# Replacements in an antibody Fv against a CheY-like receiver domain

The target was a CheY-like receiver domain-containing protein from Owenweeksia hongkongensis.

Target sequence (residues named without a prefix): MTHNPPIKVLYVDDEPINTTLFKINFKKHFEVILSMSGEEALAKLEANEDIDVVVSDFKMPGLNGVEFIREANEKYGQRPSVILTGFDTNKDIEEAMQDGNVNALLHKPMDKEELIETVNKCYKNFHPSL

Starting Fv (heavy chain H: and light chain L:, each numbered sequentially): VH: EVQLVESGGGLVQPGGSLRLSCAASGFPFGSYDMTWVRQAPGKGLEWVSYISRSGKTIYYADSVKGRFTISRDNSKNTLYLQMNSLRAEDTAVYYCARYEYEDDSLFIDVWGQGTLVTVSS VL: DIQMTQSPSSLSASVGDRVTITCQASQDDDYLLNWYQQKPGKAPKLLIYDEDKLATGVPSRFSGSGSGTDFTFTISSLQPEDIATYYCQQLESLSSTFGQGTKVEIK

Folding the sequences together gives this model.
Amino acid sequence: MTHNPPIKVLYVDDEPINTTLFKINFKKHFEVILSMSGEEALAKLEANEDIDVVVSDFKMPGLNGVEFIREANEKYGQRPSVILTGFDTNKDIEEAMQDGNVNALLHKPMDKEELIETVNKCYKNFHPSL
Amino acid sequence: EVQLVESGGGLVQPGGSLRLSCAASGFPFGSYDMTWVRQAPGKGLEWVSYISRSGKTIYYADSVKGRFTISRDNSKNTLYLQMNSLRAEDTAVYYCARYEYEDDSLFIDVWGQGTLVTVSS
Amino acid sequence: DIQMTQSPSSLSASVGDRVTITCQASQDDDYLLNWYQQKPGKAPKLLIYDEDKLATGVPSRFSGSGSGTDFTFTISSLQPEDIATYYCQQLESLSSTFGQGTKVEIK
């Protein structure tokens, strides 16, 4: 699905290699904003009201992905949010999905086509008239 | 002055093992991702392995997977490469190198002088 | 597997000449592309990162550009100290690939 303007995705991961690879793989599909921590990501949400979708790694120092997304939604309003995890479903992730803070869960290693489909689906669900 | 100094190279027989060390100084080592790059005599550069600043993320070239192990000790400002099951094609100068992250981009900004590993009968 | 084909493999030019080196990726995608210089007997040195950004302290006669699968490195006016082998590096996915190198000599 092609959008004009493109879907604006905030990607949050504490490791530069992962943020760099996300930019490389997705900048032709989305407008990509990168963040190295939950705390930095909160500041970017405050500064950028037009971020459409959040994609966050779960395991990060400081705020983990679920903690970050809960705080982001409380402070700056709800938007579709996706968690990336390396292994089995975590109890905190499951609870955040049940309460609507997390809208999708993807497993590492990240599949490019799967991520694109997930972001588009989450975006459309929040904007059903589009 | 930012420096990376490799050591531990030498002559080893096929099937043998070596452990390379890289001593870092002049910068906060634990804040930088690190890599090993090798260069066979008269040949080009070949990336070998990557380790993130926390050690959480590690990648290997296919040619070394299962035989080489990258690690780091941030309290000693040291990067390591454990090389097992060595083969003749592993003969190279091994460079320790530092990744910098700027403008949402990764690049190698500091290289060591290299240590020679020769795998020969 | 992404391959980087670097050309030419070697070249010889006069001081003051414009020199152009290319790297071509085997797949059409966006790449993070860096350029390195390696003088004989020395470790490599970064010149250009992210296609066209000049590294700190690198002379402005060096430049880079790219589009799609084709990436170009240029020395606008070759100097004697530019005798070296030049490598492109791409980052994709979980691996990094260097081109085979271009040896630059003075006539």

All structures and binding effects described here were computed, and none was measured.

## 1. L:Asp30 to Pro

Proline replaced L:Asp30 in CDR-L1, which lay against Lys27 and formed a salt bridge with Lys28. The replacement was predicted to be neutral, and the starting design remained the template. Proline touched both lysines without the salt bridge, suggesting that this charge pair contributed little.

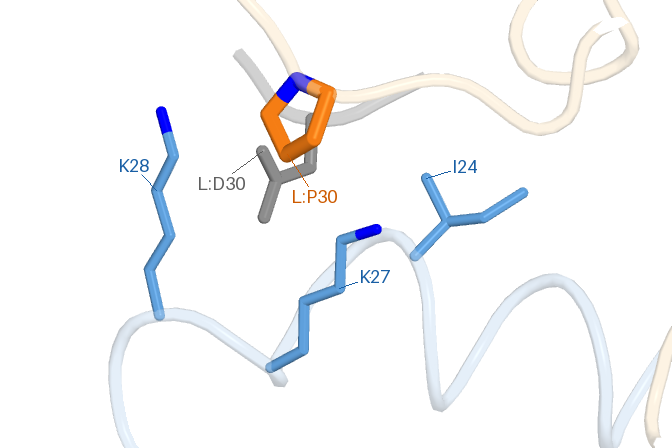
L:Asp30 to Pro beside Ile24, Lys27 and Lys28, with the old side chain gray, the new one orange and target residues blue. Here and below, any dashes link polar atoms that lie close in one sampled model; the description keeps to bonds found in a majority of the models.

## 2. H:Arg53 to Tyr

H:Arg53 in CDR-H2, which rested on Pro16, became tyrosine. The mutant ranked about level with the template and was not kept. Tyrosine hydrogen-bonded to Asp14 and lay against Glu15, while H:Asp33 gained contact with Pro16. These gains may only have offset the loss of a positive charge near an acidic loop.

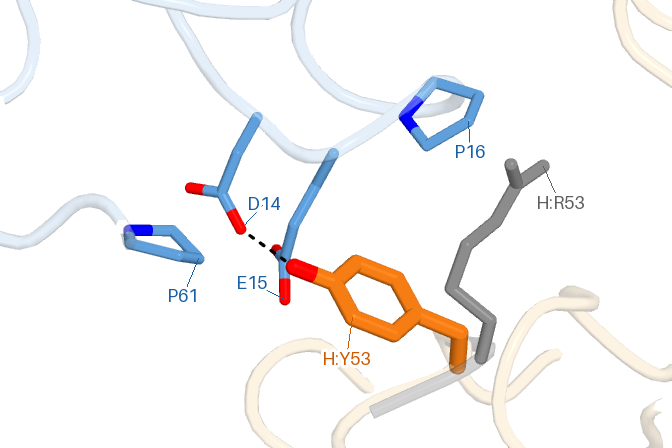
H:Arg53 to Tyr with Asp14, Glu15, Pro16 and Pro61.

## 3. H:Glu100 to Gly

Glycine replaced H:Glu100, a CDR-H3 residue with no lasting target contact. The predicted effect was neutral, leaving the template unchanged. Glycine made no lasting contact either, consistent with a position outside the interface.

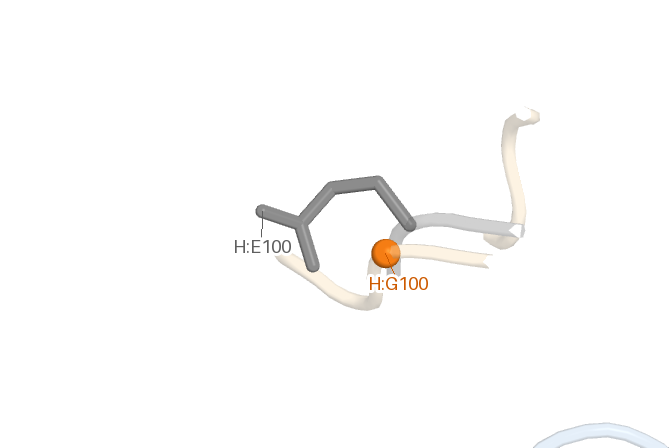
H:Glu100 to Gly, with no target residue near enough to draw.

## 4. H:Tyr50 to Ile

H:Tyr50 in CDR-H2 leaned on Ile17 and was changed to isoleucine. The ranking hardly moved, so tyrosine stayed. Isoleucine also reached Ile17, which suggested that this hydrophobic contact did not require an aromatic ring.

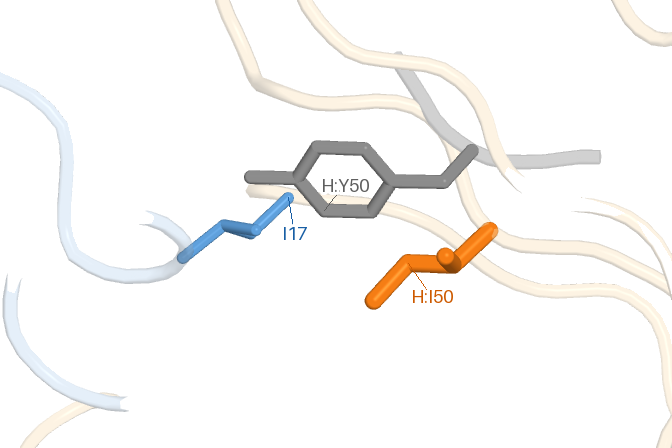
H:Tyr50 to Ile next to Ile17.

## 5. H:Asp104 to Thr

Threonine replaced H:Asp104 in CDR-H3, which contacted Lys23 and Leu34 and hydrogen-bonded to Lys23 through its backbone. This mutant ranked lower and was dropped. Threonine kept both neighbors, bonding to Lys23 and, through its backbone, to Thr20, but H:Tyr101 lost Met36. Removing a negative charge near Lys23, or shifting the loop, may have outweighed the new bonds.

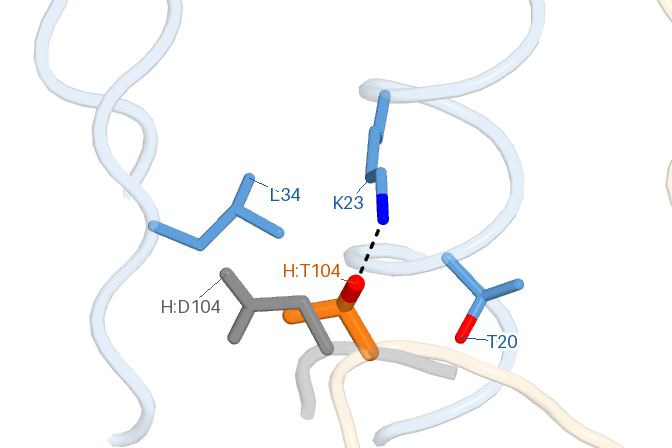
H:Asp104 to Thr among Thr20, Lys23 and Leu34.

## 6. H:Thr57 to Asn

H:Thr57 in CDR-H2, a hydrogen-bond partner of Glu15, became asparagine. The replacement was predicted to be beneficial, and the mutant became the template. Asparagine preserved the bond and also reached Ile17. Elsewhere, L:Asp28 gained a salt bridge with Lys28, and L:Leu32 met Thr20. The longer amide side chain probably let one residue serve both the carboxylate and its hydrophobic neighbor.

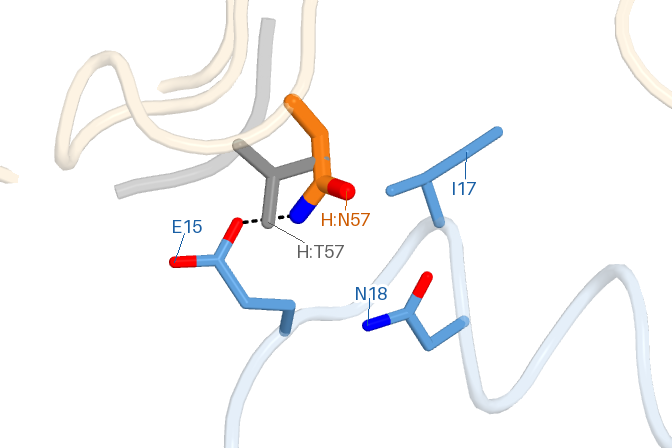
H:Thr57 to Asn with Glu15, Ile17 and Asn18.

## 7. H:Arg53 to Val

Valine replaced H:Arg53, which still rested on Pro16. The mutant ranked far lower than the template and was discarded. Valine only grazed Glu15, and L:Leu32 lost Thr20 and Ile24. A short, branched side chain may have lacked the reach of arginine or tyrosine, altering how the whole Fv sat.

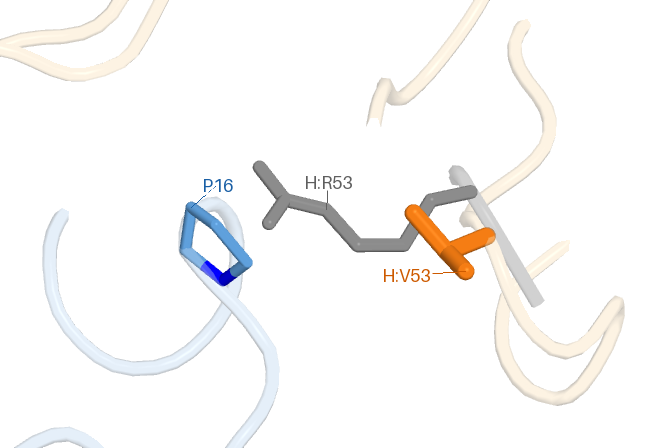
H:Arg53 to Val beside Pro16.

## 8. H:Asp104 to Leu

H:Asp104, which lay against Leu34 in this template, was changed to leucine. The prediction was strongly deleterious, so aspartate stayed. The complex could not be modelled reliably, leaving no new contacts to interpret. Together with the threonine result, this suggested a preference for a carboxylate here despite the hydrophobic neighbor.

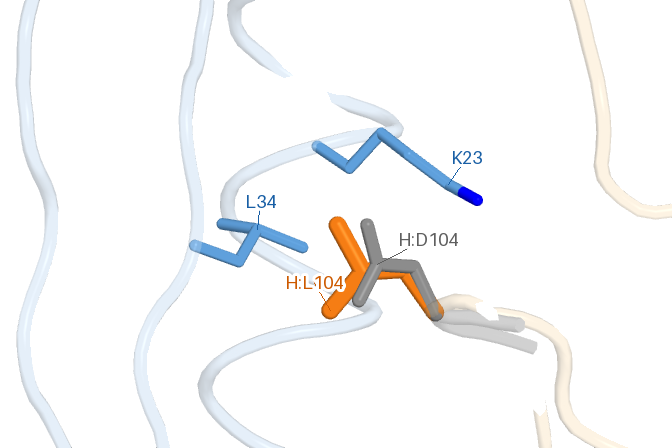
H:Asp104 to Leu, overlaid on the template's pose, with Lys23 and Leu34.

## 9. H:Asp33 to Asn and H:Ser52 to Asp

Asparagine replaced H:Asp33 in CDR-H1, which brushed Pro16 and Ile17, and aspartate replaced H:Ser52 in CDR-H2, which hydrogen-bonded to Glu15. The pair ranked far lower, and neither was kept. No dependable binding geometry emerged. Aspartate at H:52 might have repelled Glu15, but the two effects could not be separated.

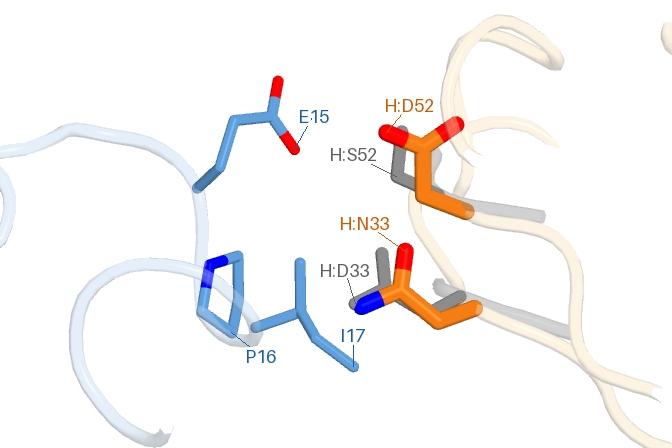
H:Asp33 to Asn and H:Ser52 to Asp near Glu15, Pro16 and Ile17.

## 10. H:Leu106 to Tyr and L:Leu32 to Ser

H:Leu106 in CDR-H3, nestled against Pro16, Ile17 and Thr20, became tyrosine. L:Leu32 in CDR-L1, touching Thr20 and Ile24, became serine. Together they were predicted to be strongly deleterious, and the template was retained. The mutant's placement on the target was uncertain. Tyrosine may have crowded the helix, serine may have given up hydrophobic contact, or both.

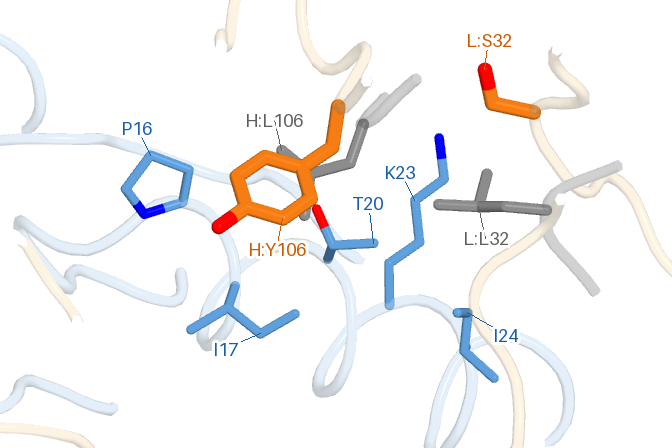
H:Leu106 to Tyr and L:Leu32 to Ser along Pro16, Ile17, Thr20, Lys23 and Ile24.

## 11. H:Arg53 to Tyr

Tyrosine again replaced H:Arg53 at its contact with Pro16, now with H:Asn57 present. The mutant ranked higher and became the template. Tyrosine hydrogen-bonded to Asp14 and covered Glu15 and Pro16. H:Asp33 gained Pro16, and H:Lys56 gained contact with Glu15 and a salt bridge with Asp14, although L:Asp28 lost its bridge to Lys28.

Because the same replacement had been neutral in mutant 2, its benefit appeared to depend on H:Asn57, which perhaps positioned the loop so that the ring could reach Asp14 while staying on Pro16.

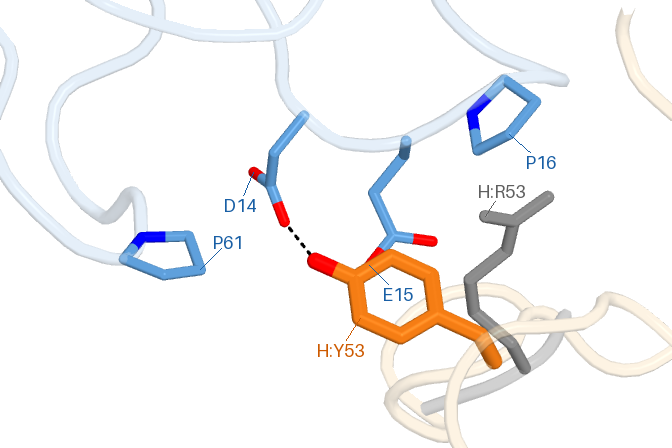
H:Arg53 to Tyr beside Asp14, Glu15, Pro16 and Pro61.

## 12. H:Asn57 to Asp and L:Leu94 to Tyr

Aspartate replaced H:Asn57, which bonded to Glu15 and touched Ile17, and tyrosine replaced L:Leu94 in CDR-L3, which skimmed Leu21. This combination ranked far lower and was set aside. H:Asp57 hydrogen-bonded to Asn18 but put its negative charge near Glu15, while L:Tyr94 settled against Leu21. Charge repulsion was a plausible cause, though a cost from the tyrosine could not be excluded.

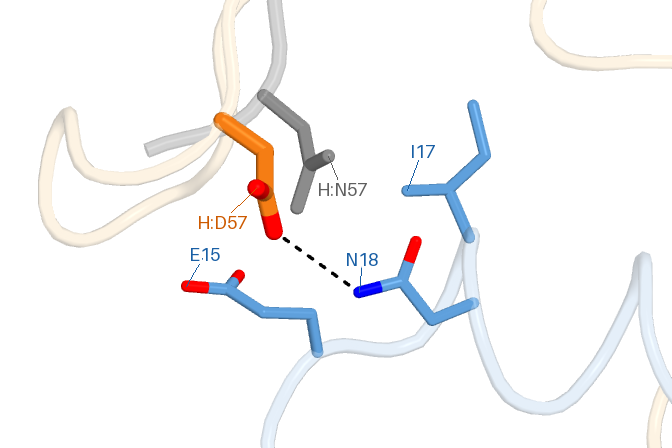
H:Asn57 to Asp with Glu15, Ile17 and Asn18.

## 13. H:Lys56 to Arg

H:Lys56 in CDR-H2 became arginine. The lysine had formed a salt bridge with Asp14, touched Glu15 and hydrogen-bonded to the Lys59 backbone. The exchange was predicted to be neutral and was not carried forward. Arginine preserved these contacts and added a salt bridge with Glu15, so either long, positive side chain seemed sufficient.

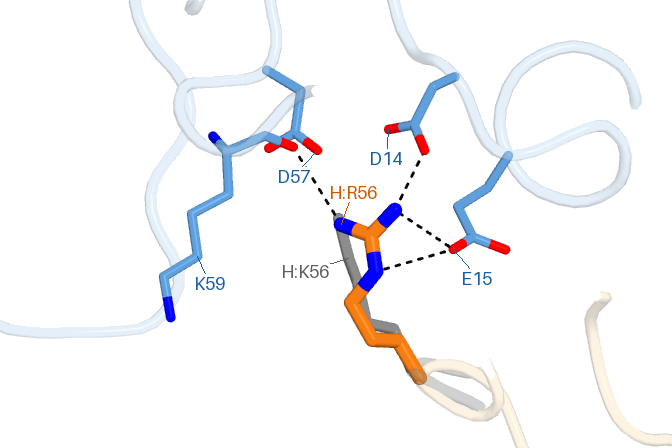
H:Lys56 to Arg with the target's Asp14, Glu15, Asp57 and Lys59.

## 14. H:Asn57 to Leu and L:Ser93 to Asn

Leucine replaced H:Asn57, the partner of Glu15 and Ile17, and asparagine replaced L:Ser93 in CDR-L3, which scarcely reached Leu21. The predicted effect was strongly deleterious, and the template stood.

Leucine touched Glu15 without a hydrogen bond, while L:Asn93 remained at the edge of Leu21. H:Asp33 lost Pro16, H:Lys56 lost Glu15, and H:Asp104 traded its backbone bond to Lys23 for a salt bridge. Depriving Glu15 of a donor was the likelier cause, although neither replacement was tested alone.

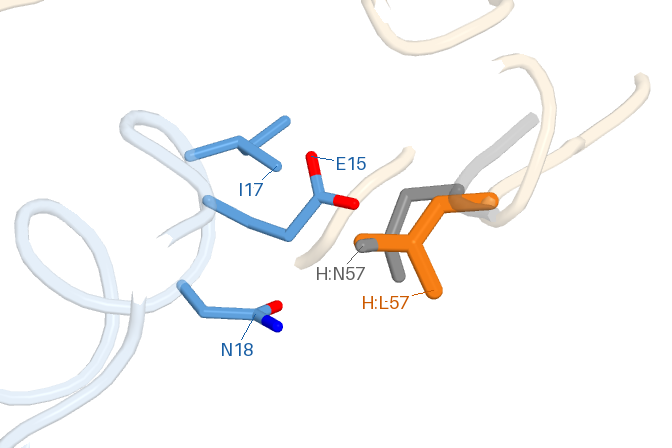
H:Asn57 to Leu near Glu15, Ile17 and Asn18.

## 15. L:Tyr31 to Leu and L:Ser96 to Phe

L:Tyr31 in CDR-L1 became leucine, and L:Ser96 in CDR-L3 became phenylalanine. Neither original residue had a persistent target contact. The mutant ranked higher and was adopted as the template. L:Phe96 pressed against Ile17, L:Leu31 lightly brushed Ile24 and Lys27, and L:Asp30 lost Lys27. Fuller burial of Ile17 could explain the gain, but the result belonged to the pair.

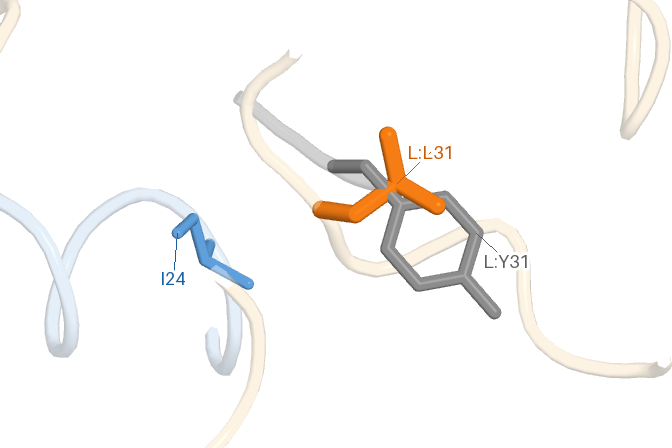
L:Tyr31 to Leu beside Ile24.

## 16. L:Ser93 to Met

Methionine replaced L:Ser93, which was in marginal contact with Leu21. It was predicted to be deleterious, so serine stayed. Methionine reached Asn25 and Met110, H:Tyr59 met Leu21, and H:Tyr101 touched Ile17 and bonded to its backbone. H:Asp33 lost both its proximity to the like-charged Glu15 and its contact with Pro16, and H:Tyr53 lost its bond to Asp14. The longer side chain may have shifted the Fv, gaining contacts at the expense of its hold on the acidic loop.

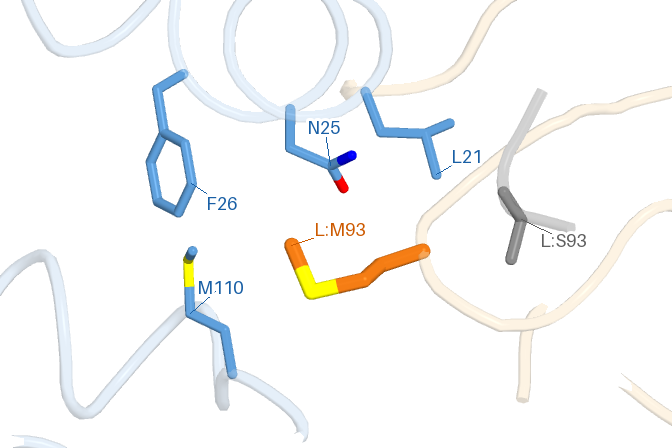
L:Ser93 to Met with Leu21, Asn25, Phe26 and Met110.

## Final design

Mutant 15 was the best overall and ranked far higher than the start. It carried H:Arg53 to Tyr, H:Thr57 to Asn, L:Tyr31 to Leu and L:Ser96 to Phe.

Final Fv: VH: EVQLVESGGGLVQPGGSLRLSCAASGFPFGSYDMTWVRQAPGKGLEWVSYISYSGKNIYYADSVKGRFTISRDNSKNTLYLQMNSLRAEDTAVYYCARYEYEDDSLFIDVWGQGTLVTVSS VL: DIQMTQSPSSLSASVGDRVTITCQASQDDDLLLNWYQQKPGKAPKLLIYDEDKLATGVPSRFSGSGSGTDFTFTISSLQPEDIATYYCQQLESLSFTFGQGTKVEIK

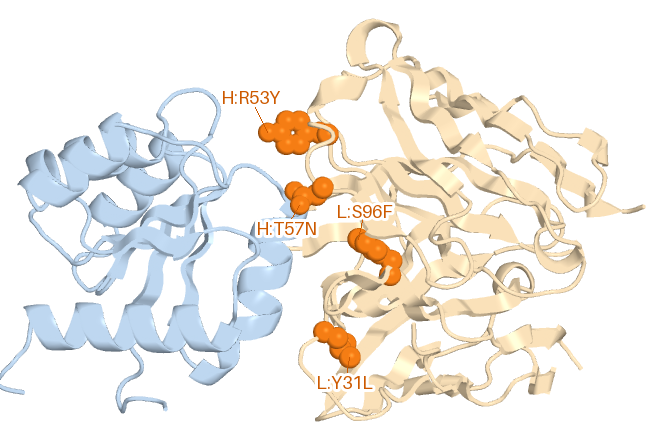
The final complex, with the target pale blue, the binder pale orange and side chains differing from the start as orange spheres.

## What the predictions favored

At the acidic loop of Asp14 and Glu15, the predictions favored hydrogen-bond donors. In the confidently modelled final interface, H:Ser52, H:Ser54 and H:Asn57 bonded to Glu15, and H:Tyr53 bonded to Asp14, a replacement that helped only once H:Asn57 was present. Lysine and arginine served about equally at H:56.

On the adjoining helix, they favored hydrophobic cover for Ile17 from H:Tyr50, H:Leu106, L:Leu91 and L:Phe96, with isoleucine tolerated at H:50. H:Tyr101 spanned Pro16 and Met36 and bonded to Thr19. Aspartates faced the target's lysines: H:Asp104 and L:Asp50 at Lys23, L:Asp29 at Lys28 and L:Asp30 at Lys112. H:Asp104 outranked both alternatives tried, whereas the charge at L:30 was dispensable in the starting design.

The predictions argued against valine at H:53, threonine or leucine at H:104, and methionine at L:93. With less certainty, since the evidence came from paired replacements, they also disfavored swapping Glu15's donors for acidic or nonpolar residues, and replacing the helix-facing H:Leu106 and L:Leu32 with tyrosine and serine.